# Editing an antibody against holo-[acyl-carrier-protein] synthase

The target is holo-[acyl-carrier-protein] synthase from Lactobacillales: MVFGTGVDNVELSRIQKALTRSERFVEQVLTAVELEKYNSFQSTARKTEFLAGRWAAKEAFSKAYGTGFGKALGMHDLEIKNDELGKPFFTKHPFDGQVHLSISHSNLEAVAFVVLEKN

The starting antibody Fv, numbered sequentially along each chain, is: VH: QVELVQSGAEVKKPGESLKISCKGSGYTFTDRNIGWVRQAPGKGLEWMGIIYPAHDDTRYSPSFQGQVTISADKSISTAYLQWSSLKASDTAMYYCATVPRNGRGLEYWGQGTLVTVSS VL: DIALTQPASVSGSPGQSITISCTGTSSDVFELFHLSWYQQHPGKAPKLMIYDVNKRPSGVSNRFSGSKSGNTASLTISGLQAEDEADYYCSSLDYFSGAMVFGGGTKLTVL

Backbone model:
Amino acid sequence: MVFGTGVDNVELSRIQKALTRSERFVEQVLTAVELEKYNSFQSTARKTEFLAGRWAAKEAFSKAYGTGFGKALGMHDLEIKNDELGKPFFTKHPFDGQVHLSISHSNLEAVAFVVLEKN
Amino acid sequence: QVELVQSGAEVKKPGESLKISCKGSGYTFTDRNIGWVRQAPGKGLEWMGIIYPAHDDTRYSPSFQGQVTISADKSISTAYLQWSSLKASDTAMYYCATVPRNGRGLEYWGQGTLVTVSS
Amino acid sequence: DIALTQPASVSGSPGQSITISCTGTSSDVFELFHLSWYQQHPGKAPKLMIYDVNKRPSGVSNRFSGSKSGNTASLTISGLQAEDEADYYCSSLDYFSGAMVFGGGTKLTVL
């Protein structure tokens, strides 16, 4: 049974502006594990794309979960990795059920789609 | 058609208890969250807190934590705002408003409940 | 405290466009990320006009538009009409506390 769905898109330029305005933005969005991956990229363009994808995914989760961010759901309560085939999935989340994630990029924006499924 | 109907105006004395209601109709009650907003006479809007019926969870603005109780009865699609001991400074208009579980805006508003606390 | 600052009042003539500003107290990107605008006529409940900076809910006239530049969000009303005379509030979500914050409100007068 579908508990909720969420979609979010974010322009890469919005993420780049956030990066230039606050050094703490990256740390506020990404977990320590995700930050290690972020810092492994050499180019600013790839870093921006990665962060935008994680932002969109976490926003989409918050929409599907239905609480928004705050005490009920924090950015660091969510963590995303890629599997051996390169597919993104949540490794850390508070939902008691199945979580489905898709992330797509263009040269202008990142889009994420989340489905929460309860047994 | 989503509709929120609030209980009628109240005139109370300091120290009395009060519980006001917000009944939702035209939607499945757990598909939306219910926020409470205060407006003192001649003043702006103040956020009080929110209940998440799908999670059986409630969050308060820091200014109102411990000052009021927000609750709901899902069986009758009704949210409540409650004081154990009213103060004259509690004189205000109180609104309930919905947000979709996957949304961010206060989309539908109740008509308001005027609470007057005076000796 | 995160705060949203609005002018106390603005005015315009019928048929003109006007803009109401909403400025965050810091350059924190989260402060304006999910900004909304509400219209309140005297004695009435507020009505959602804009959410997520620039999106209109169903039933809201396309004369209302939202935008953001830097730390300032704007509500623009084109083709100003007498019924637009009301108080307007901006609001944003504090991502870390989960609380909504409202601006102080702007009274729009149509001359």
């Amino acid at each position: 049974m579908v508990f909720g769905t969420g979609v979010d898109n974010v322009e890469l330029s919005r993420i780049q502006k956030a990066l230039t305005r606050s050094e703490r933005f990256v740390e506020q969005v990404l977990t320590a594990v995700e930050l290690e991956k972020y810092n492994s990229f050499q180019s600013t363009a790839r870093k921006t794309e990665f962060l935008a994808g994680r932002w969109a995914a976490k926003e989409a989760f918050s929409k599907a979960y239905g609480t928004g961010f705050g005490k009920a759901l924090g950015m660091h309560d969510l963590e995303i990795k890629n599997d051996e085939l390169g597919k993104p999935f949540f490794t850390k989340h508070p939902f008691d059920g199945q979580v489905h994630l898709s992330i797509s990029h263009s040269n202008l924006e990142a889009v994420a789609f989340v489905v929460l499924e309860k047994n | 058609q989503v509709e929120l109907v609030q209980s009628g105006a109240e005139v109370k004395k300091p120290g009395e208890s009060l519980k006001i209601s917000c009944k939702g109709s035209g939607y499945t009650f757990t598909d939306r969250n219910i926020g409470w907003v205060r407006q003192a006479p001649g003043k702006g809007l103040e956020w009080m807190g929110i209940i998440y019926p799908a999670h059986d969870d409630t969050r308060y603005s820091p200014s109102f934590q411990g000052q009021v109780t927000i609750s709901a009865d899902k069986s009758i699609s009704t949210a409540y705002l409650q004081w154990s001991s009213l103060k004259a400074s509690d004189t205000a208009m109180y609104y309930c408003a919905t947000v979709p579980r996957n949304g961010r805006g206060l989309e539908y508003w109740g008509q308001g409940t005027l609470v007057t606390v005076s000796s | 405290d995160i705060a949203l600052t609005q002018p106390a009042s603005v005015s315009g003539s019928p048929g003109q466009s006007i803009t109401i500003s909403c400025t965050g107290t810091s350059s924190d990107v989260f402060e304006l990320f999910h900004l909304s605008w509400y219209q309140q006529h005297p004695g009435k409940a507020p009505k959602l006009m804009i959410y997520d900076v620039n999106k209109r809910p169903s039933g809201v006239s396309n004369r209302f538009s939202g935008s953001k530049s830097g730390n300032t969000a704007s509500l623009t009303i084109s083709g100003l009409q007498a019924e637009d005379e009301a108080d307007y509030y901006c609001s944003s979500l504090d991502y870390f506390s989960g609380a909504m914050v409202f601006g102080g409100g702007t009274k729009l007068t149509v001359l």

Every structure and change in binding described here is a prediction, not a measurement.

## Loops facing Trp55, Phe69 and Phe3

What does L:F30Y do to the light chain (L:, as against heavy, H:, and unprefixed target residues)? The mutant comes out behind the start in the prediction. L:Phe30 rests against Phe25, Gln28 and Trp55. Tyrosine's hydroxyl may suit this largely aromatic patch poorly, but the mutant cannot be placed reliably.

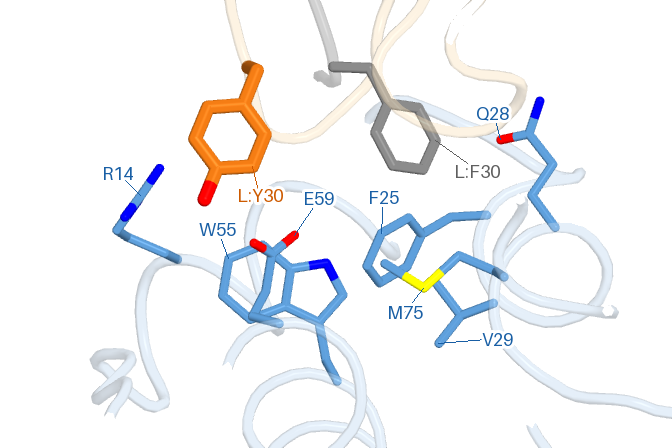
L:F30Y near Phe25, Gln28 and Trp55, with the old side chain gray, the new orange and target residues blue. The close-ups each come from a single predicted structure, whose polar contacts are dashed; some don't hold up in repeat predictions, and the text doesn't count them.

How does H:N33Y/H:Y52N/H:R104Q/L:L93Y fare? It is less likely to bind, by the model. Originally, H:Asn33 hydrogen-bonds to Gly66's backbone, H:Tyr52 meets Thr67, H:Arg104 bonds with Glu59 and Ser62, and L:Leu93 grazes Phe69. Glutamine cannot keep the Glu59 salt bridge, but the new pose is uncertain and no single edit can be blamed.

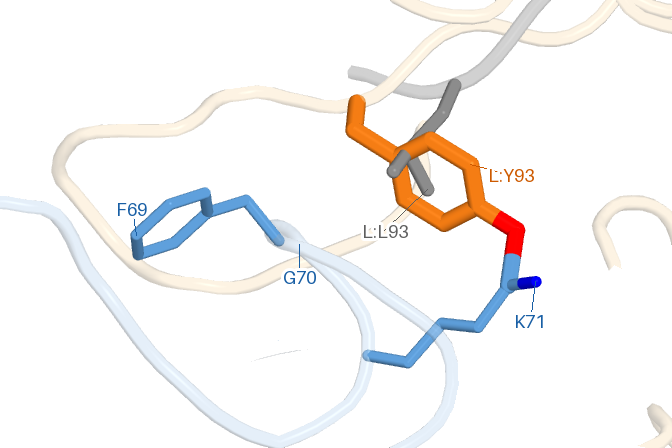
L:L93Y beside Phe69, Gly70 and Lys71.

What about H:R101T/L:F33E/L:L93W/L:G98H? The prediction puts it behind, with no dependable pose. It shortens H:Arg101, which lies against Phe3 and Gly66, and removes the L:Phe33 ring from Arg14 and Trp55. It also enlarges two residues that brush Phe69, possibly crowding it.

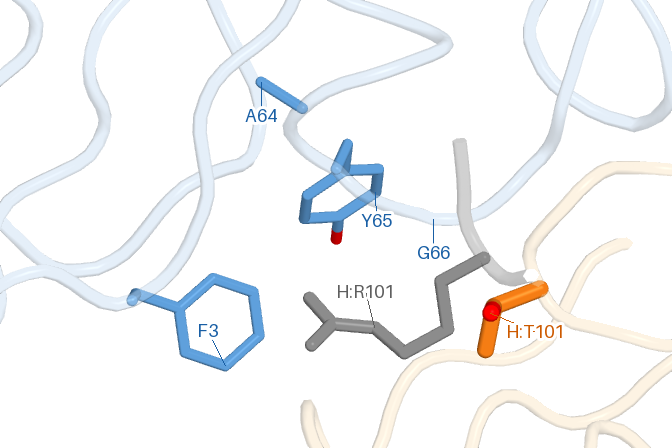
H:R101T beside Phe3, Tyr65 and Gly66.

Where does H:H55D/H:D57S/L:D94E/L:G98D land? Behind the start in the prediction, its placement unresolved. H:His55 contacts Phe3 and Tyr65 and hydrogen-bonds to the latter's backbone. The other three positions make little or no contact, so losing histidine is a plausible, unproven cause.

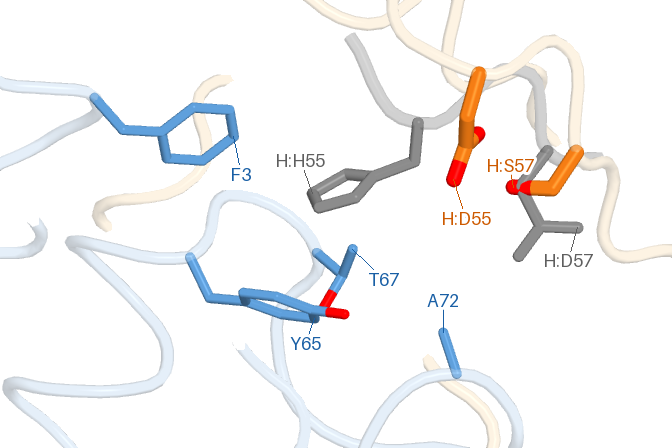
H:H55D/H:D57S, laid onto the earlier pose, near Phe3, Tyr65, Thr67 and Ala72.

Does L:D94W alone matter? Yes, the model finds it less likely to bind. L:Asp94 has no steady target partner and the mutant has no trustworthy pose, so contacts do not explain this.

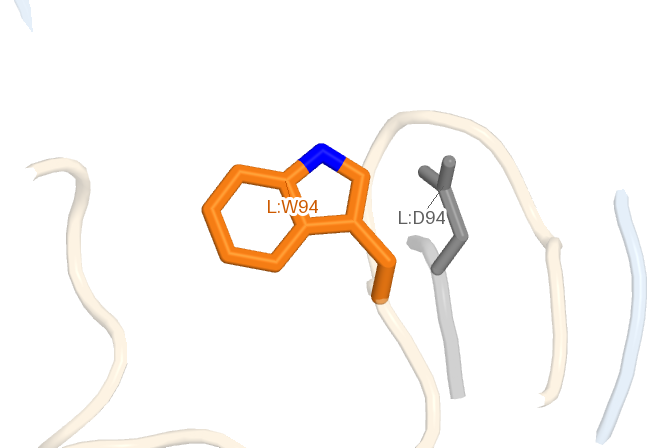
L:D94W, with no target residue close enough to draw.

What happens with H:R101Y/L:F33N? It falls behind in the prediction, leaving the start as the incumbent. The original packing against Phe3, Gly66, Arg14 and Trp55 may be disturbed, though the new contacts cannot be read with confidence.

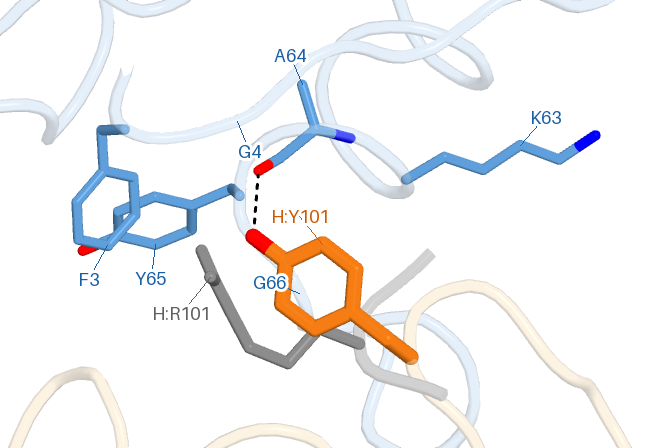
H:R101Y near Phe3, Lys63 and Gly66.

## Around Arg14 and Phe69

What does a negative charge from L:V53D bring? The mutant is more likely to bind, by the model, and becomes the incumbent. Valine makes no lasting contact, whereas L:Asp53 forms a salt bridge with Arg14. Pairing that positive side chain probably explains the gain.

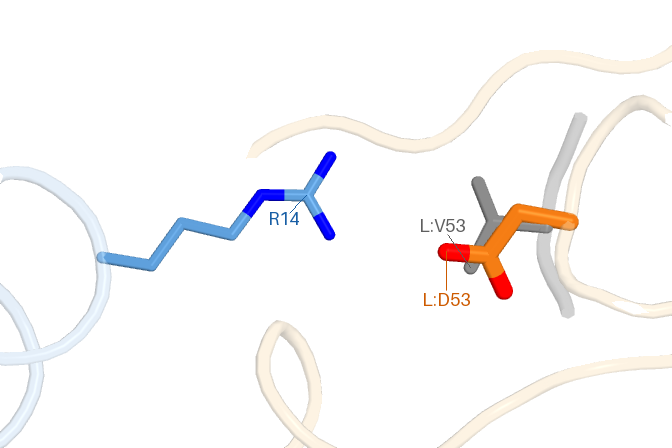
L:V53D beside Arg14.

How does L:H34K/L:L93V compare? It comes out ahead in the prediction, and both edits are kept. L:Val93 packs against Phe69, which leucine only grazes, and H:Tyr52 gains a hydrogen bond to Phe69's backbone. L:Lys34 trades histidine's faint Glu59 contact for a place near the like-charged Arg14. Valine looks the likelier contributor, but neither edit is tested alone.

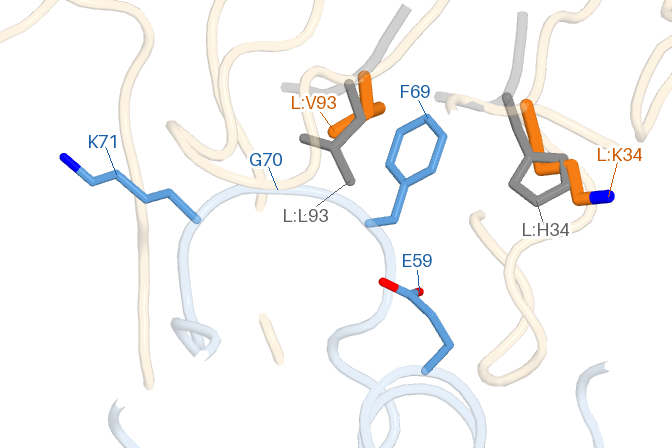
L:H34K/L:L93V with Glu59, Phe69, Gly70 and Lys71.

What if L:D53Y offers Arg14 a ring? The mutant drops far behind in the prediction. Tyrosine lies against Arg14 but loses the salt bridge, and heavy-chain contacts with Phe69 and Ala72 disappear. A new bridge from L:Glu31 to Arg14 does not compensate, suggesting that the acid's position matters.

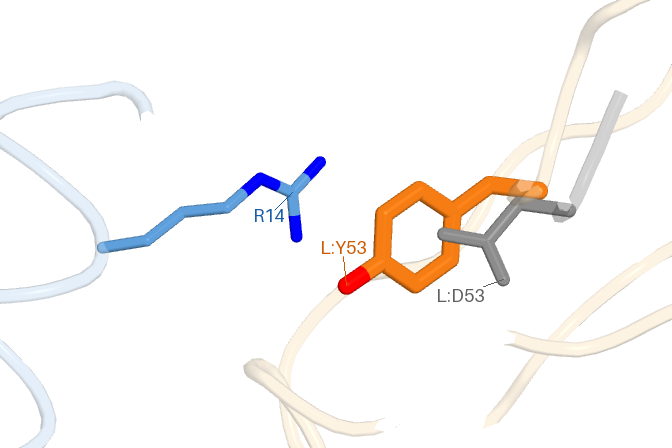
L:D53Y beside Arg14.

What comes of H:Y52I/H:V99I/L:L32V/L:F33Y? By the model, it is far less likely to bind. L:Leu32 in the incumbent touches Arg14, Ile15, Phe25 and Trp55, but the shorter valine reaches only the last two. H:Ile52 gives up tyrosine's packing and hydrogen bond, H:Ile99 keeps Phe69, and L:Tyr33 skims Gln28. The pose shifts and the L:Asp53 bridge breaks, so the cause may be shared.

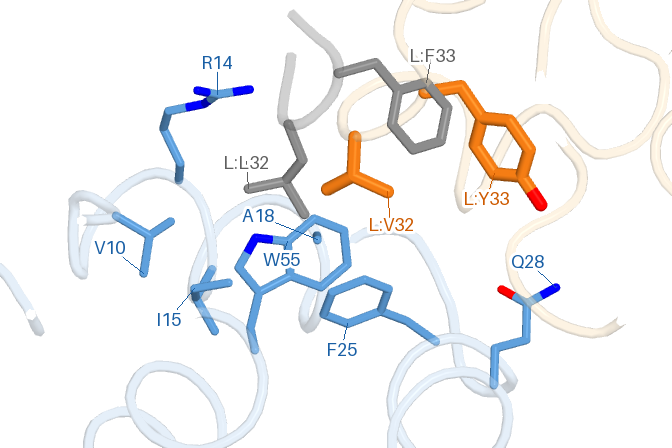
L:L32V/L:F33Y among Arg14, Ile15, Phe25 and Trp55.

And H:V99L by itself? It comes out about level in the prediction, so the incumbent stays. Leucine loses valine's Phe69 contact and the H:Tyr52 hydrogen bond goes too, while L:Glu31 gains a bridge to Arg14. Either these changes cancel or the lost contacts matter little.

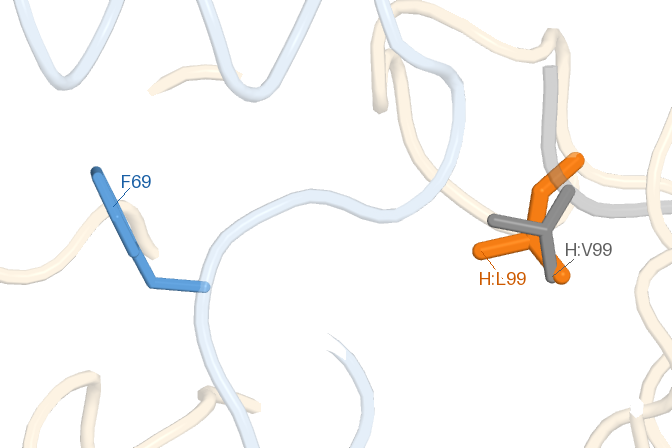
H:V99L near Phe69.

## The Phe25 and Trp55 patch and the surrounding contacts

How does L:F96R turn out? The prediction places it far behind. In the incumbent, L:Phe96 nestles among Phe25, Gln28, Val29, Trp55 and Met75. Arginine retains only Gln28, probably because its charged tip suits this mostly nonpolar hollow poorly.

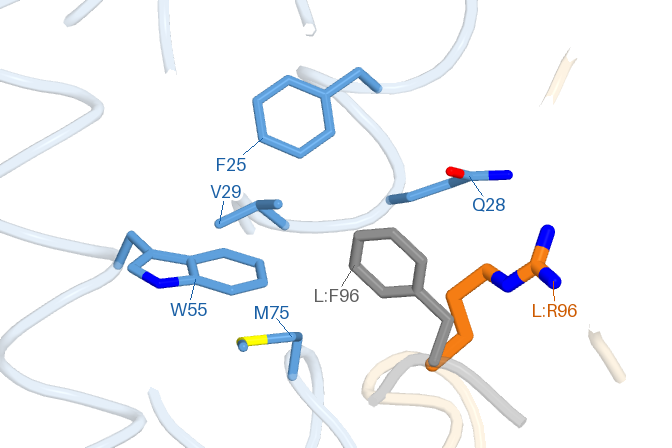
L:F96R among Phe25, Gln28, Val29, Trp55 and Met75.

Does L:L32I/L:S97N change anything? It makes binding less likely, by the model. Isoleucine, branched nearer the backbone, misses Phe25, while L:Asn97 brushes Phe69 and Gly70 instead of Lys71. Heavy-chain contacts with Phe69 also go. Leucine's shape may matter, though the paired edit leaves that open.

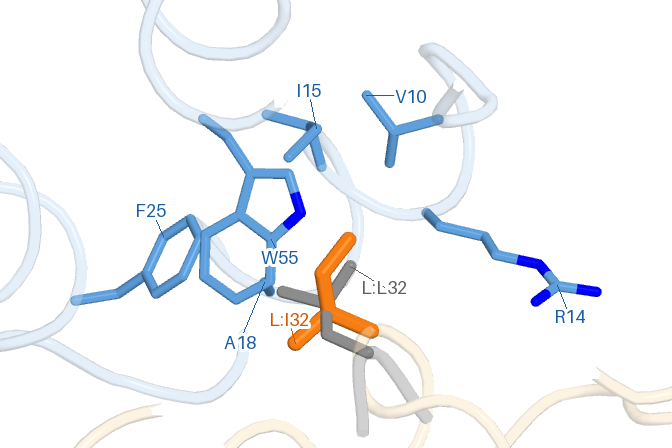
L:L32I near Arg14, Ile15, Phe25 and Trp55.

Where does H:Y52K/L:E31D/L:V93S/L:F96W stand? It trails the incumbent in the prediction. L:Trp96 keeps only Phe25 and Gln28, L:Ser93 scarcely reaches Phe69, and H:Lys52 retains just Thr67. L:Asp31 bridges to Arg14 rather than Lys17 and Arg21, and H:His55 lets go of Tyr65. New salt bridges to Asp8 and Lys63 apparently cannot offset these losses.

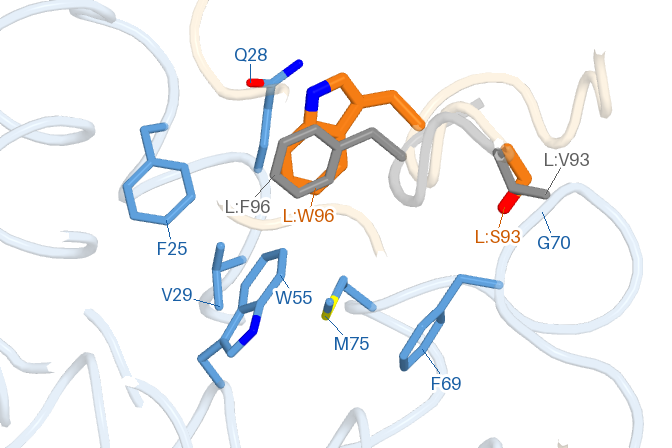
L:V93S/L:F96W with Phe25, Gln28, Trp55 and Phe69.

What follows from adding a side chain with H:G105V? The model rates the mutant less likely to bind. Glycine's faint touch on Phe69 vanishes, as do those of H:Tyr52 and H:Val99, though H:Arg104 gains a bond to Ser62. H:V99L sheds similar contacts without penalty, so the loop may instead need glycine's small size or flexibility.

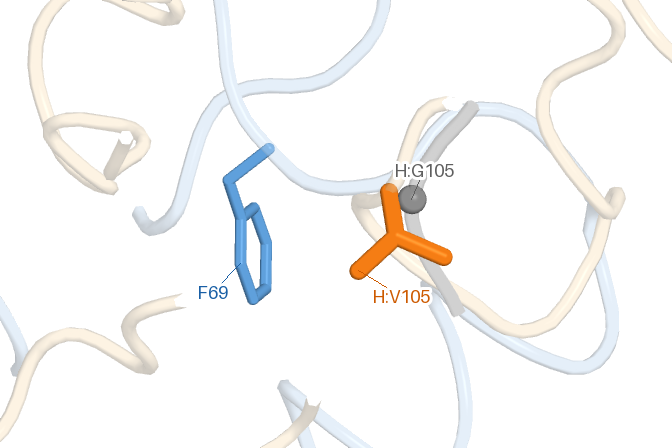
H:G105V near Phe69.

What is the effect of H:A54V/H:D57L/H:N102D/L:A99D? It moves ahead in the prediction and becomes the incumbent. H:Val54 packs against Phe3, which alanine hardly reaches, and L:Asp99 adds a salt bridge with Lys71. H:Leu57 has no steady partner, and H:Asp102, like asparagine, only skims Lys63. L:Tyr95 gains a hydrogen bond to Glu59 and contact with Phe69 as H:Tyr52 and H:Val99 lose their Phe69 contacts. The added packing and charge pairing plausibly help, but no edit is isolated.

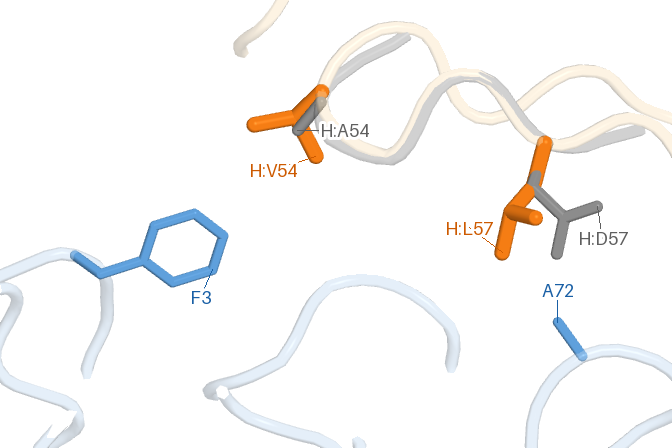
H:A54V/H:D57L with Phe3 and Ala72.

How does a different ring, L:F96H, perform? It is far less likely to bind, by the model. Histidine touches and hydrogen-bonds to Gln28 but abandons Phe25, Val29, Trp55 and Met75, while L:Tyr95 loses Glu59. As with arginine, a polar side chain seems a poor substitute for nonpolar packing.

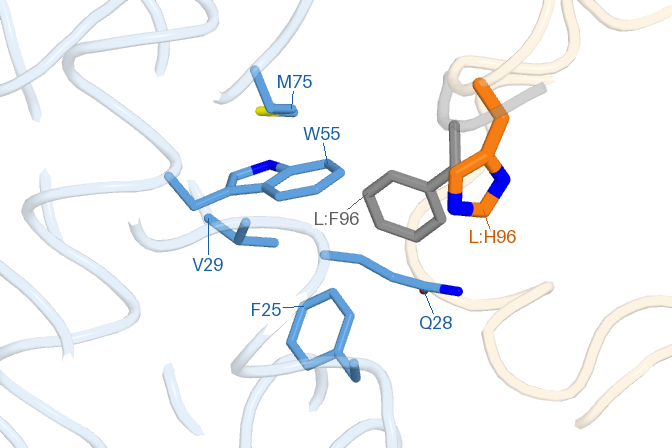
L:F96H among Phe25, Gln28, Val29, Trp55 and Met75.

## The whole interface

The best design carries H:A54V/H:D57L/H:N102D/L:H34K/L:V53D/L:L93V/L:A99D and comes out far ahead of the start in the prediction, with a confidently modelled interface.

Its sequence is: VH: QVELVQSGAEVKKPGESLKISCKGSGYTFTDRNIGWVRQAPGKGLEWMGIIYPVHDLTRYSPSFQGQVTISADKSISTAYLQWSSLKASDTAMYYCATVPRDGRGLEYWGQGTLVTVSS VL: DIALTQPASVSGSPGQSITISCTGTSSDVFELFKLSWYQQHPGKAPKLMIYDDNKRPSGVSNRFSGSKSGNTASLTISGLQAEDEADYYCSSVDYFSGDMVFGGGTKLTVL

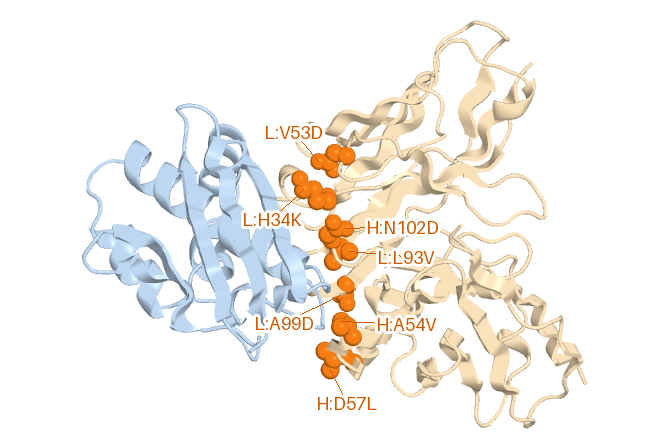
The final complex, with the target pale blue, the binder pale orange and side chains that differ from the start as orange spheres.

The predictions favor well-fitted nonpolar side chains against Phe25 and Trp55: phenylalanine at L:96 and, less certainly, leucine at L:32. They favor acids facing the target's positive residues, most clearly L:Asp53 at Arg14, with L:Glu31 at Lys17 and Arg21 and L:Asp99 at Lys71 supported only by combined edits.

L:Tyr95 links Trp55, Glu59 and Phe69 through its ring and hydroxyl. On the heavy chain, H:Val54, H:His55 and H:Arg101 surround Phe3, H:Tyr52 covers Thr67 and Ala72, and H:Asn33 bonds to Gly66's backbone.

The model disfavors arginine or histidine at L:96, losing the acid at L:53, tyrosine at L:30, and added bulk at L:94 or H:105. It generally favors keeping the nonpolar patch filled and Arg14 paired over trading either for new polar contacts elsewhere.